# Refining a minibinder against an archaeal 5'-deoxynucleotidase

The target is a 5'-deoxynucleotidase from Archaea. Its site is a helical surface where arginines and lysines surround a small nonpolar patch.

Target sequence: MDDLVEFWGIASRLKSIPRKGWKERLRLDKVESVADHSFGVAALALFEGEKRGYDVGSLLKLALIHDLEEAITGDLTPRDKRRVSKNSLSQMRTEAIRSIIEKIPQTARDSYLGLWQDLRTGRTREARLIKALDKLEMALQAKEYERTGVDRRQLADFYLSATRQVTDQKLRRVLRNAVMHD

Starting binder, 72 residues: GLSPAEVEEIRELVREAYDHFEDEAEAEGELDEESIDEFFEALKEFLYSLFPDPDVDEEIDELVDAVRRARQ

Predicted starting complex, target first:
Amino acid sequence: MDDLVEFWGIASRLKSIPRKGWKERLRLDKVESVADHSFGVAALALFEGEKRGYDVGSLLKLALIHDLEEAITGDLTPRDKRRVSKNSLSQMRTEAIRSIIEKIPQTARDSYLGLWQDLRTGRTREARLIKALDKLEMALQAKEYERTGVDRRQLADFYLSATRQVTDQKLRRVLRNAVMHD
Amino acid sequence: GLSPAEVEEIRELVREAYDHFEDEAEAEGELDEESIDEFFEALKEFLYSLFPDPDVDEEIDELVDAVRRARQ
Repeated sequence: MDDLVEFWGIASRLKSIPRKGWKERLRLDKVESVADHSFGVAALALFEGEKRGYDVGSLLKLALIHDLEEAITGDLTPRDKRRVSKNSLSQMRTEAIRSIIEKIPQTARDSYLGLWQDLRTGRTREARLIKALDKLEMALQAKEYERTGVDRRQLADFYLSATRQVTDQKLRRVLRNAVMHD
Repeated sequence: GLSPAEVEEIRELVREAYDHFEDEAEAEGELDEESIDEFFEALKEFLYSLFPDPDVDEEIDELVDAVRRARQ
């Protein structure tokens, strides 16, 4: 099978993986997929990256790959992560990433591994921005569910998680305005 | 002030929110006193948005602080 088609097969599975946190907390018939979330992060990264003069190409790559291993591991919630040891969780992620890397052309593998390493360590400003936008996107999606009738009380965990983890001062202000305004 | 039903609602929300925060912070290796402080400050702000009467803010603070102390 062509490596491009195999890579597409892995990536396309994200379209079918529901964001498990929404599914566990909300009684909605349909919740966004991991792919929907990844697109939302990429859209924010494009907008904010150009505004800041960051490397937009790197931002878009980071956004697309930041949850790609979930095509193999599934979307693990904080509760799921507490049920397994940190070593087992790290091994699961590493094995999933290795499987994905095998579908990437050999000349590009080091570049893709570098992106995953940057995400894990937060070493580059682009990776740190993606981590912040990841949480901001979640809070914005929670607000959309609230707007469509989900009780704000049920969304507390998502808003509080984002408030805690978004440390970028500009994005903290955006988050506060989006969440605290009725 | 807050009604008895509102007080119980706040207590339950605080307990559930802290449990979720603790799970998340432990999973990421980030459960420490600073993160706990930041969580409870954010929680108070969230509760102010649910109960926008400023006359109850001090009562909300006391409820949150009491639940926090009971867990320590």

The binder's first helix runs past target R153, D157, P78 and R82, while its second covers target A156, Y159 and L160. Every structure and outcome here is computed, and none has been measured. Each mutant is built from the incumbent, the best binder so far, and compared with it.

## 1. L13I/E28N

L13I/E28N is predicted to impair binding. In the first helix, isoleucine rests against target R153 as leucine did. Binder E28 grazes target R164 and Q165, whereas asparagine only brushes Q165. Losing an acid near an arginine may matter, but these small shifts explain little. The starting design stays.

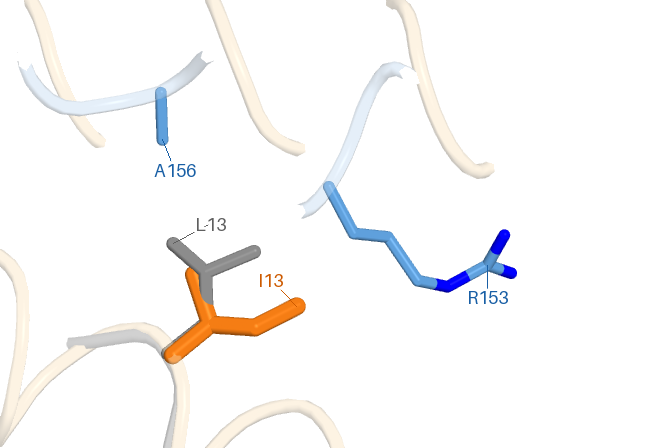
L13I beside target R153 and A156, with the old side chain gray, the new one orange and target residues blue. Each close-up shows one of several predicted models, with close polar atoms joined by dashes; the discussion ignores those that don't recur across predictions.

## 2. F21K/E26L

With F21K/E26L, the modelled interface deteriorates sharply, and the binder finds no reliable placement. Binder F21 lies against target R164, where lysine would bring like charges together. Leucine also removes an acid at the fringe of target R82 and K86. Both mutations plausibly suit this basic surface poorly, and neither is kept.

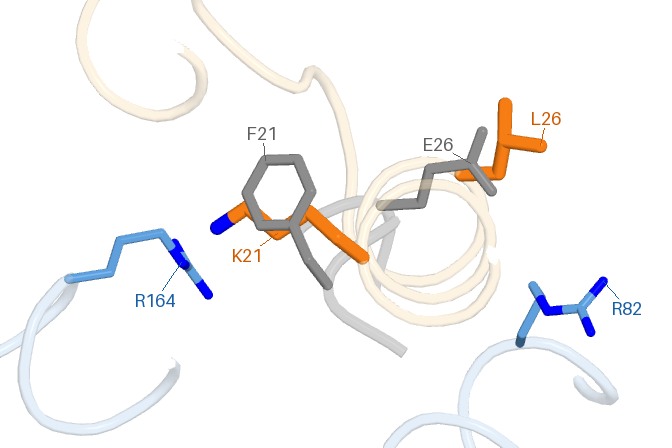
F21K/E26L laid onto the earlier design's pose, near target R82 and R164.

## 3. L13M/F46A

L13M/F46A is predicted to impair binding severely, leaving no trustworthy model of the complex. From the second helix, binder F46 covers target R152, A156 and Y159, a span alanine cannot fill. That is the likelier cause, though methionine also alters the residue facing target R153. The incumbent stands.

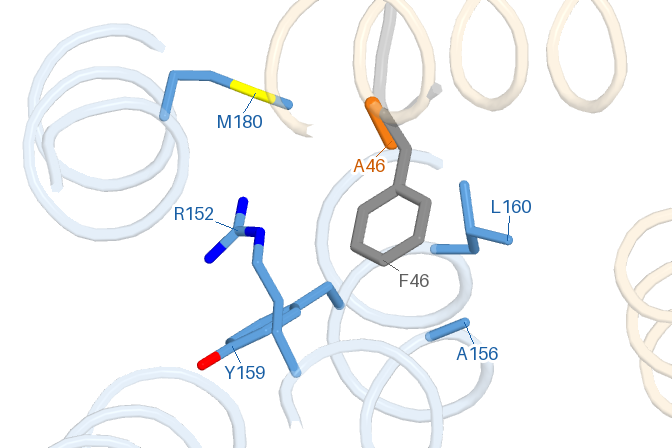
F46A laid onto the earlier design's pose, among target R152, A156, Y159, L160 and M180.

## 4. H20F/S49T

The modelled interface improves with H20F/S49T. Phenylalanine keeps histidine's contact with target D157 and also reaches target P78, a natural partner for an aromatic ring. On the second helix, threonine preserves serine's hydrogen bond to target R152 and adds contact with target M180. Either could help, and the pair becomes the incumbent.

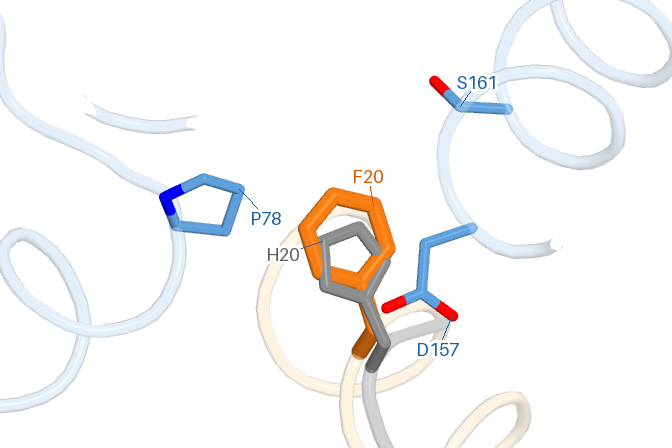
H20F with target P78, D157 and S161.

## 5. E9D/E26A

E9D/E26A is predicted to improve binding. The shorter acid at binder position 9 keeps the salt bridge to target R153 but no longer lies along that side chain. Binder E26, which bridges to target R82 in the incumbent, gives way to an alanine nestled against it. The contacts do not clearly explain the gain, although alanine may steady the helix. Both mutations carry forward.

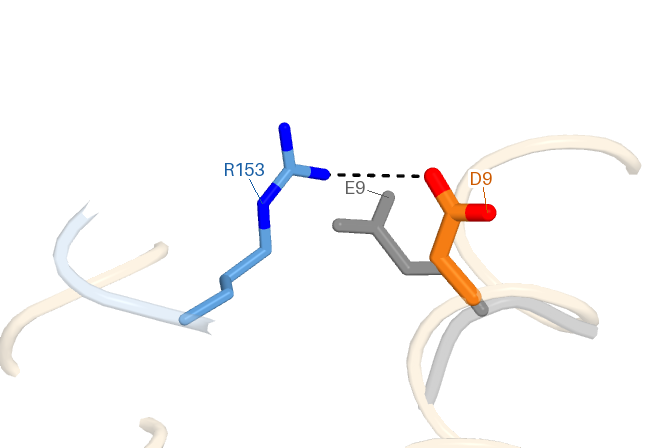
E9D facing target R153.

## 6. A17I/E28Q

A17I/E28Q is predicted to impair binding greatly. Alanine only skims target D157 and L160, while isoleucine presses on target A156 and L160. Glutamine trades the incumbent's salt bridge with target R164 for hydrogen bonds to R164 and Q165. Binder D23 and E24 lose touch with target P78, and E24 with target K135, so the added bulk may push the first helix away. The mutant is dropped.

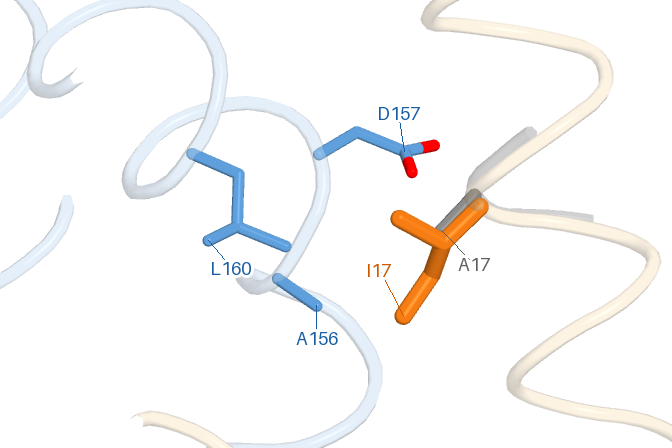
A17I next to target A156, D157 and L160.

## 7. E28Y/L43I

Under E28Y/L43I, the modelled interface deteriorates badly, and no convincing arrangement emerges. Tyrosine removes the charge that pairs with target R164. Binder L43 hardly meets target L160, so a branched isoleucine there may instead upset the binder's own second helix. The effects cannot be separated, and the incumbent remains.

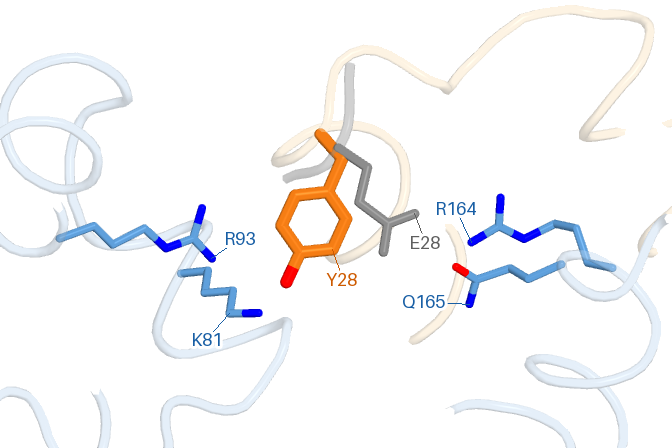
E28Y laid onto the earlier design's pose, near target K81, R93, R164 and Q165.

## 8. V14A/T49S

V14A/T49S is predicted to impair binding. Serine retains threonine's hydrogen bond to target R152 and its contact with target M180, and neither residue at binder position 14 consistently meets the target. The contacts therefore leave the loss unexplained, though trimming valine might loosen the binder's fold. V14 and T49 stay.

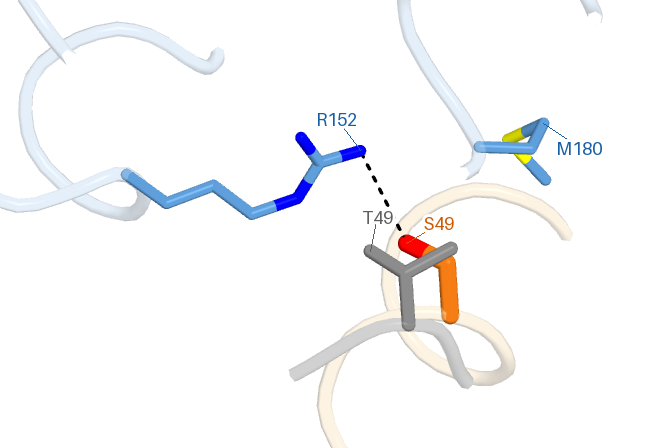
T49S with target R152 and M180.

## 9. F21Y/E28N

The modelled interface deteriorates with F21Y/E28N. Tyrosine leans on target R164 as phenylalanine does, but asparagine gives up the salt bridge to R164 and merely grazes target Q165. Binder E24 also loses target K135, and binder A27 loses target K81. Every replacement of E28 so far accompanies a setback, suggesting that its charge is useful. Neither mutation is adopted.

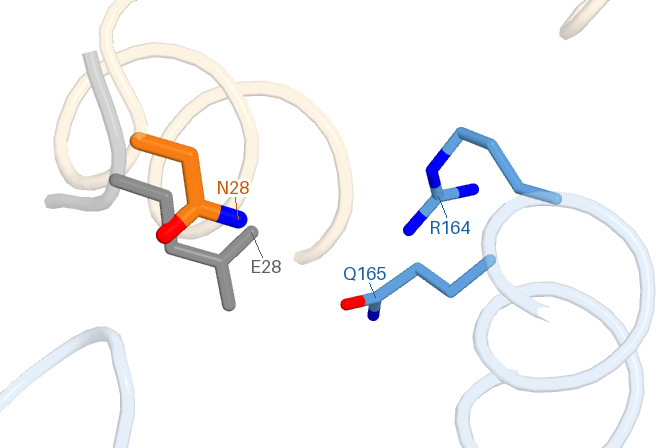
E28N beside target R164 and Q165.

## 10. E22R/A25Y

For E22R/A25Y, the modelled interface deteriorates markedly. Arginine replaces an acid at the edge of target R82 and finds no lasting partner. Tyrosine lies against target R164, which alanine scarcely reaches, while binder E30 loses its salt bridge to that arginine. The ring may crowd out a useful pairing, and the charge reversal may add repulsion. The incumbent holds.

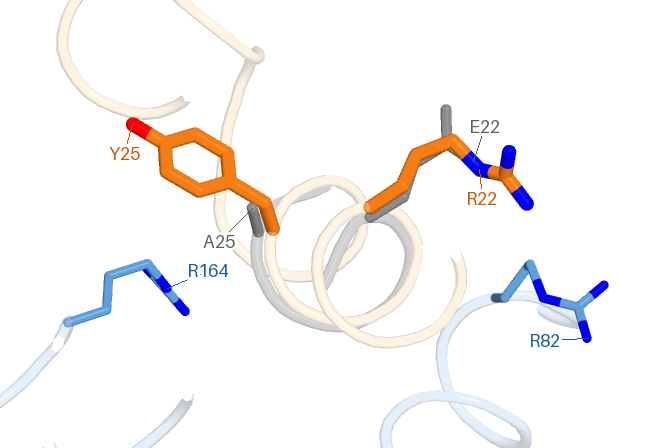
A25Y/E22R near target R82 and R164.

## 11. D9E/F20L

D9E/F20L is predicted to impair binding substantially. Glutamate regains its original contacts with target R153. Leucine keeps target D157 but exchanges target P78 for R25, and binder L43 settles onto target L160. Since E9 was tolerated in earlier incumbents, losing the ring against proline is the likelier problem. D9 and F20 are retained.

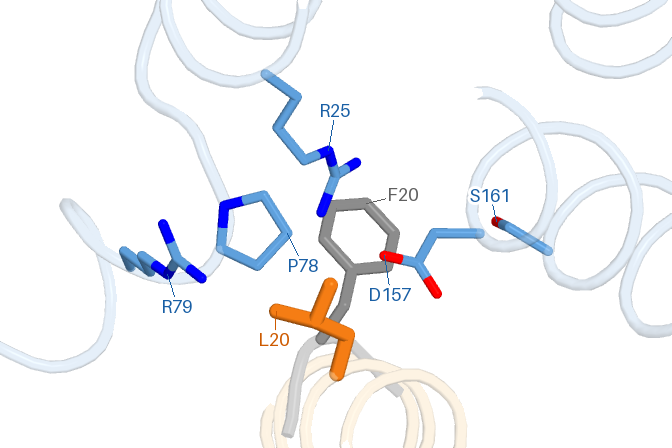
F20L among target R25, P78, R79, D157 and S161.

## 12. E16Q/A27V

With E16Q/A27V, the modelled interface improves. Glutamine gives up a salt bridge to target R25 but still rests against it. Near the end of the first helix, valine extends alanine's contact with target K81 to R82. Covering the hydrocarbon stems of these basic residues may outweigh the lost bridge, though neither mutation is tested alone. This mutant becomes the incumbent.

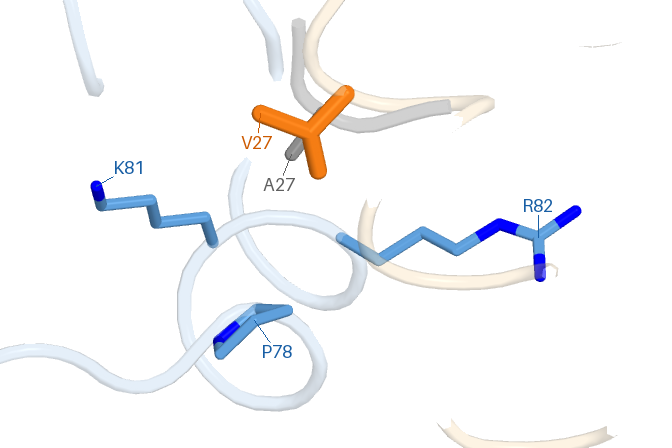
A27V with target P78, K81 and R82.

## 13. V27P/L43F

V27P/L43F is predicted to impair binding heavily, and the binder has no dependable position on the target. Proline replaces the valine lying against target K81 and R82 and, lacking a backbone NH, probably distorts the helix. Phenylalanine may also be too large where leucine only brushes target L160. Both are discarded.

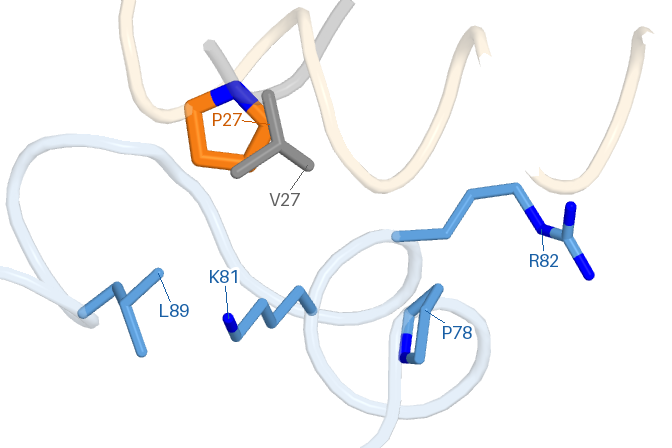
V27P near target P78, K81, R82 and L89.

## 14. F21S/D23K

The modelled interface deteriorates steeply with F21S/D23K. Serine touches target S161 and hydrogen-bonds to target R164 but offers no ring to cover it. Binder D23 sits against target P78 and bridges to target R79 and R82, whereas lysine puts a positive charge beside R82. Repulsion plausibly contributes as the binder shifts: its D9 and L13 leave target R153, and its F20 leaves target P78. New contacts elsewhere do not compensate, and the incumbent stays.

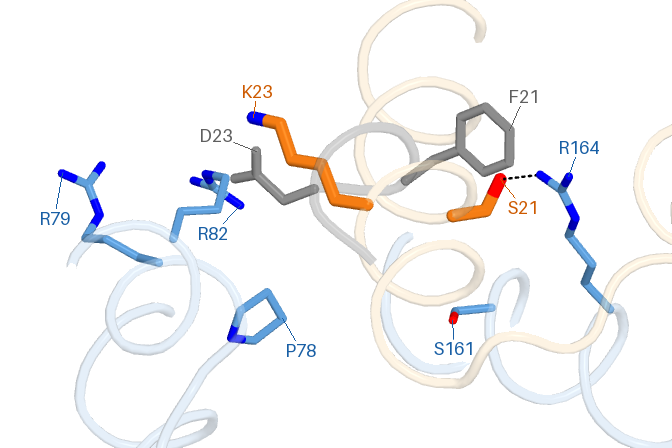
D23K/F21S among target P78, R79, R82, S161 and R164.

## 15. D23W/V27A

D23W/V27A is predicted to impair binding. Tryptophan spreads over target P78, K81 and R82 but forfeits aspartate's salt bridges. Alanine surrenders valine's contacts with target K81 and R82, making a backbone hydrogen bond to target K86 instead. Binder E22 and E24 also lose their bridges to target R82 and K135, respectively. A large ring apparently cannot make up for these losses, and the mutant is set aside.

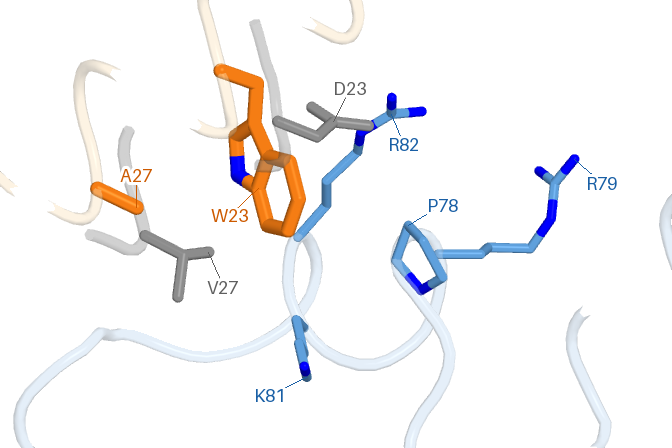
D23W/V27A with target P78, R79, K81 and R82.

## What the target wants from a binder

The best design is mutant 12, which carries E9D/E16Q/H20F/E26A/A27V/S49T and is predicted to bind far better than the starting design.

Final sequence: GLSPAEVEDIRELVRQAYDFFEDEAAVEGELDEESIDEFFEALKEFLYTLFPDPDVDEEIDELVDAVRRARQ

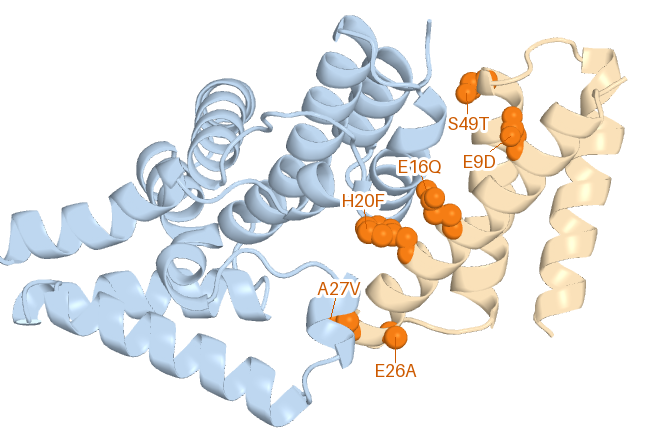
The final complex, with the target pale blue, the binder pale orange and side chains that differ from the start as orange spheres.

Because mutations come in pairs, each position's preference is an inference. The predictions favor binder acids facing the target's basic residues: D9 at R153, E22 at R82, D23 at R79 and R82, E24 at K135 and R164, and E30 at R164. Binder E28 also seems worth keeping, although its bridge is not evident in the final model. Not every acid is needed, since neutral binder residues serve at 16 and 26.

The models also favor aromatic rings on the binder: F20 against target P78, F21 against target R164, and F46 across target R152, A156, Y159 and M180. Binder L13, V27, F39 and L50 supply further nonpolar contact, while T49 hydrogen-bonds to target R152.

They disfavor positive charge at binder positions 21 to 23, extra bulk at 17 and 25, smaller side chains at 20 and 46, proline at 27, and replacement of L43.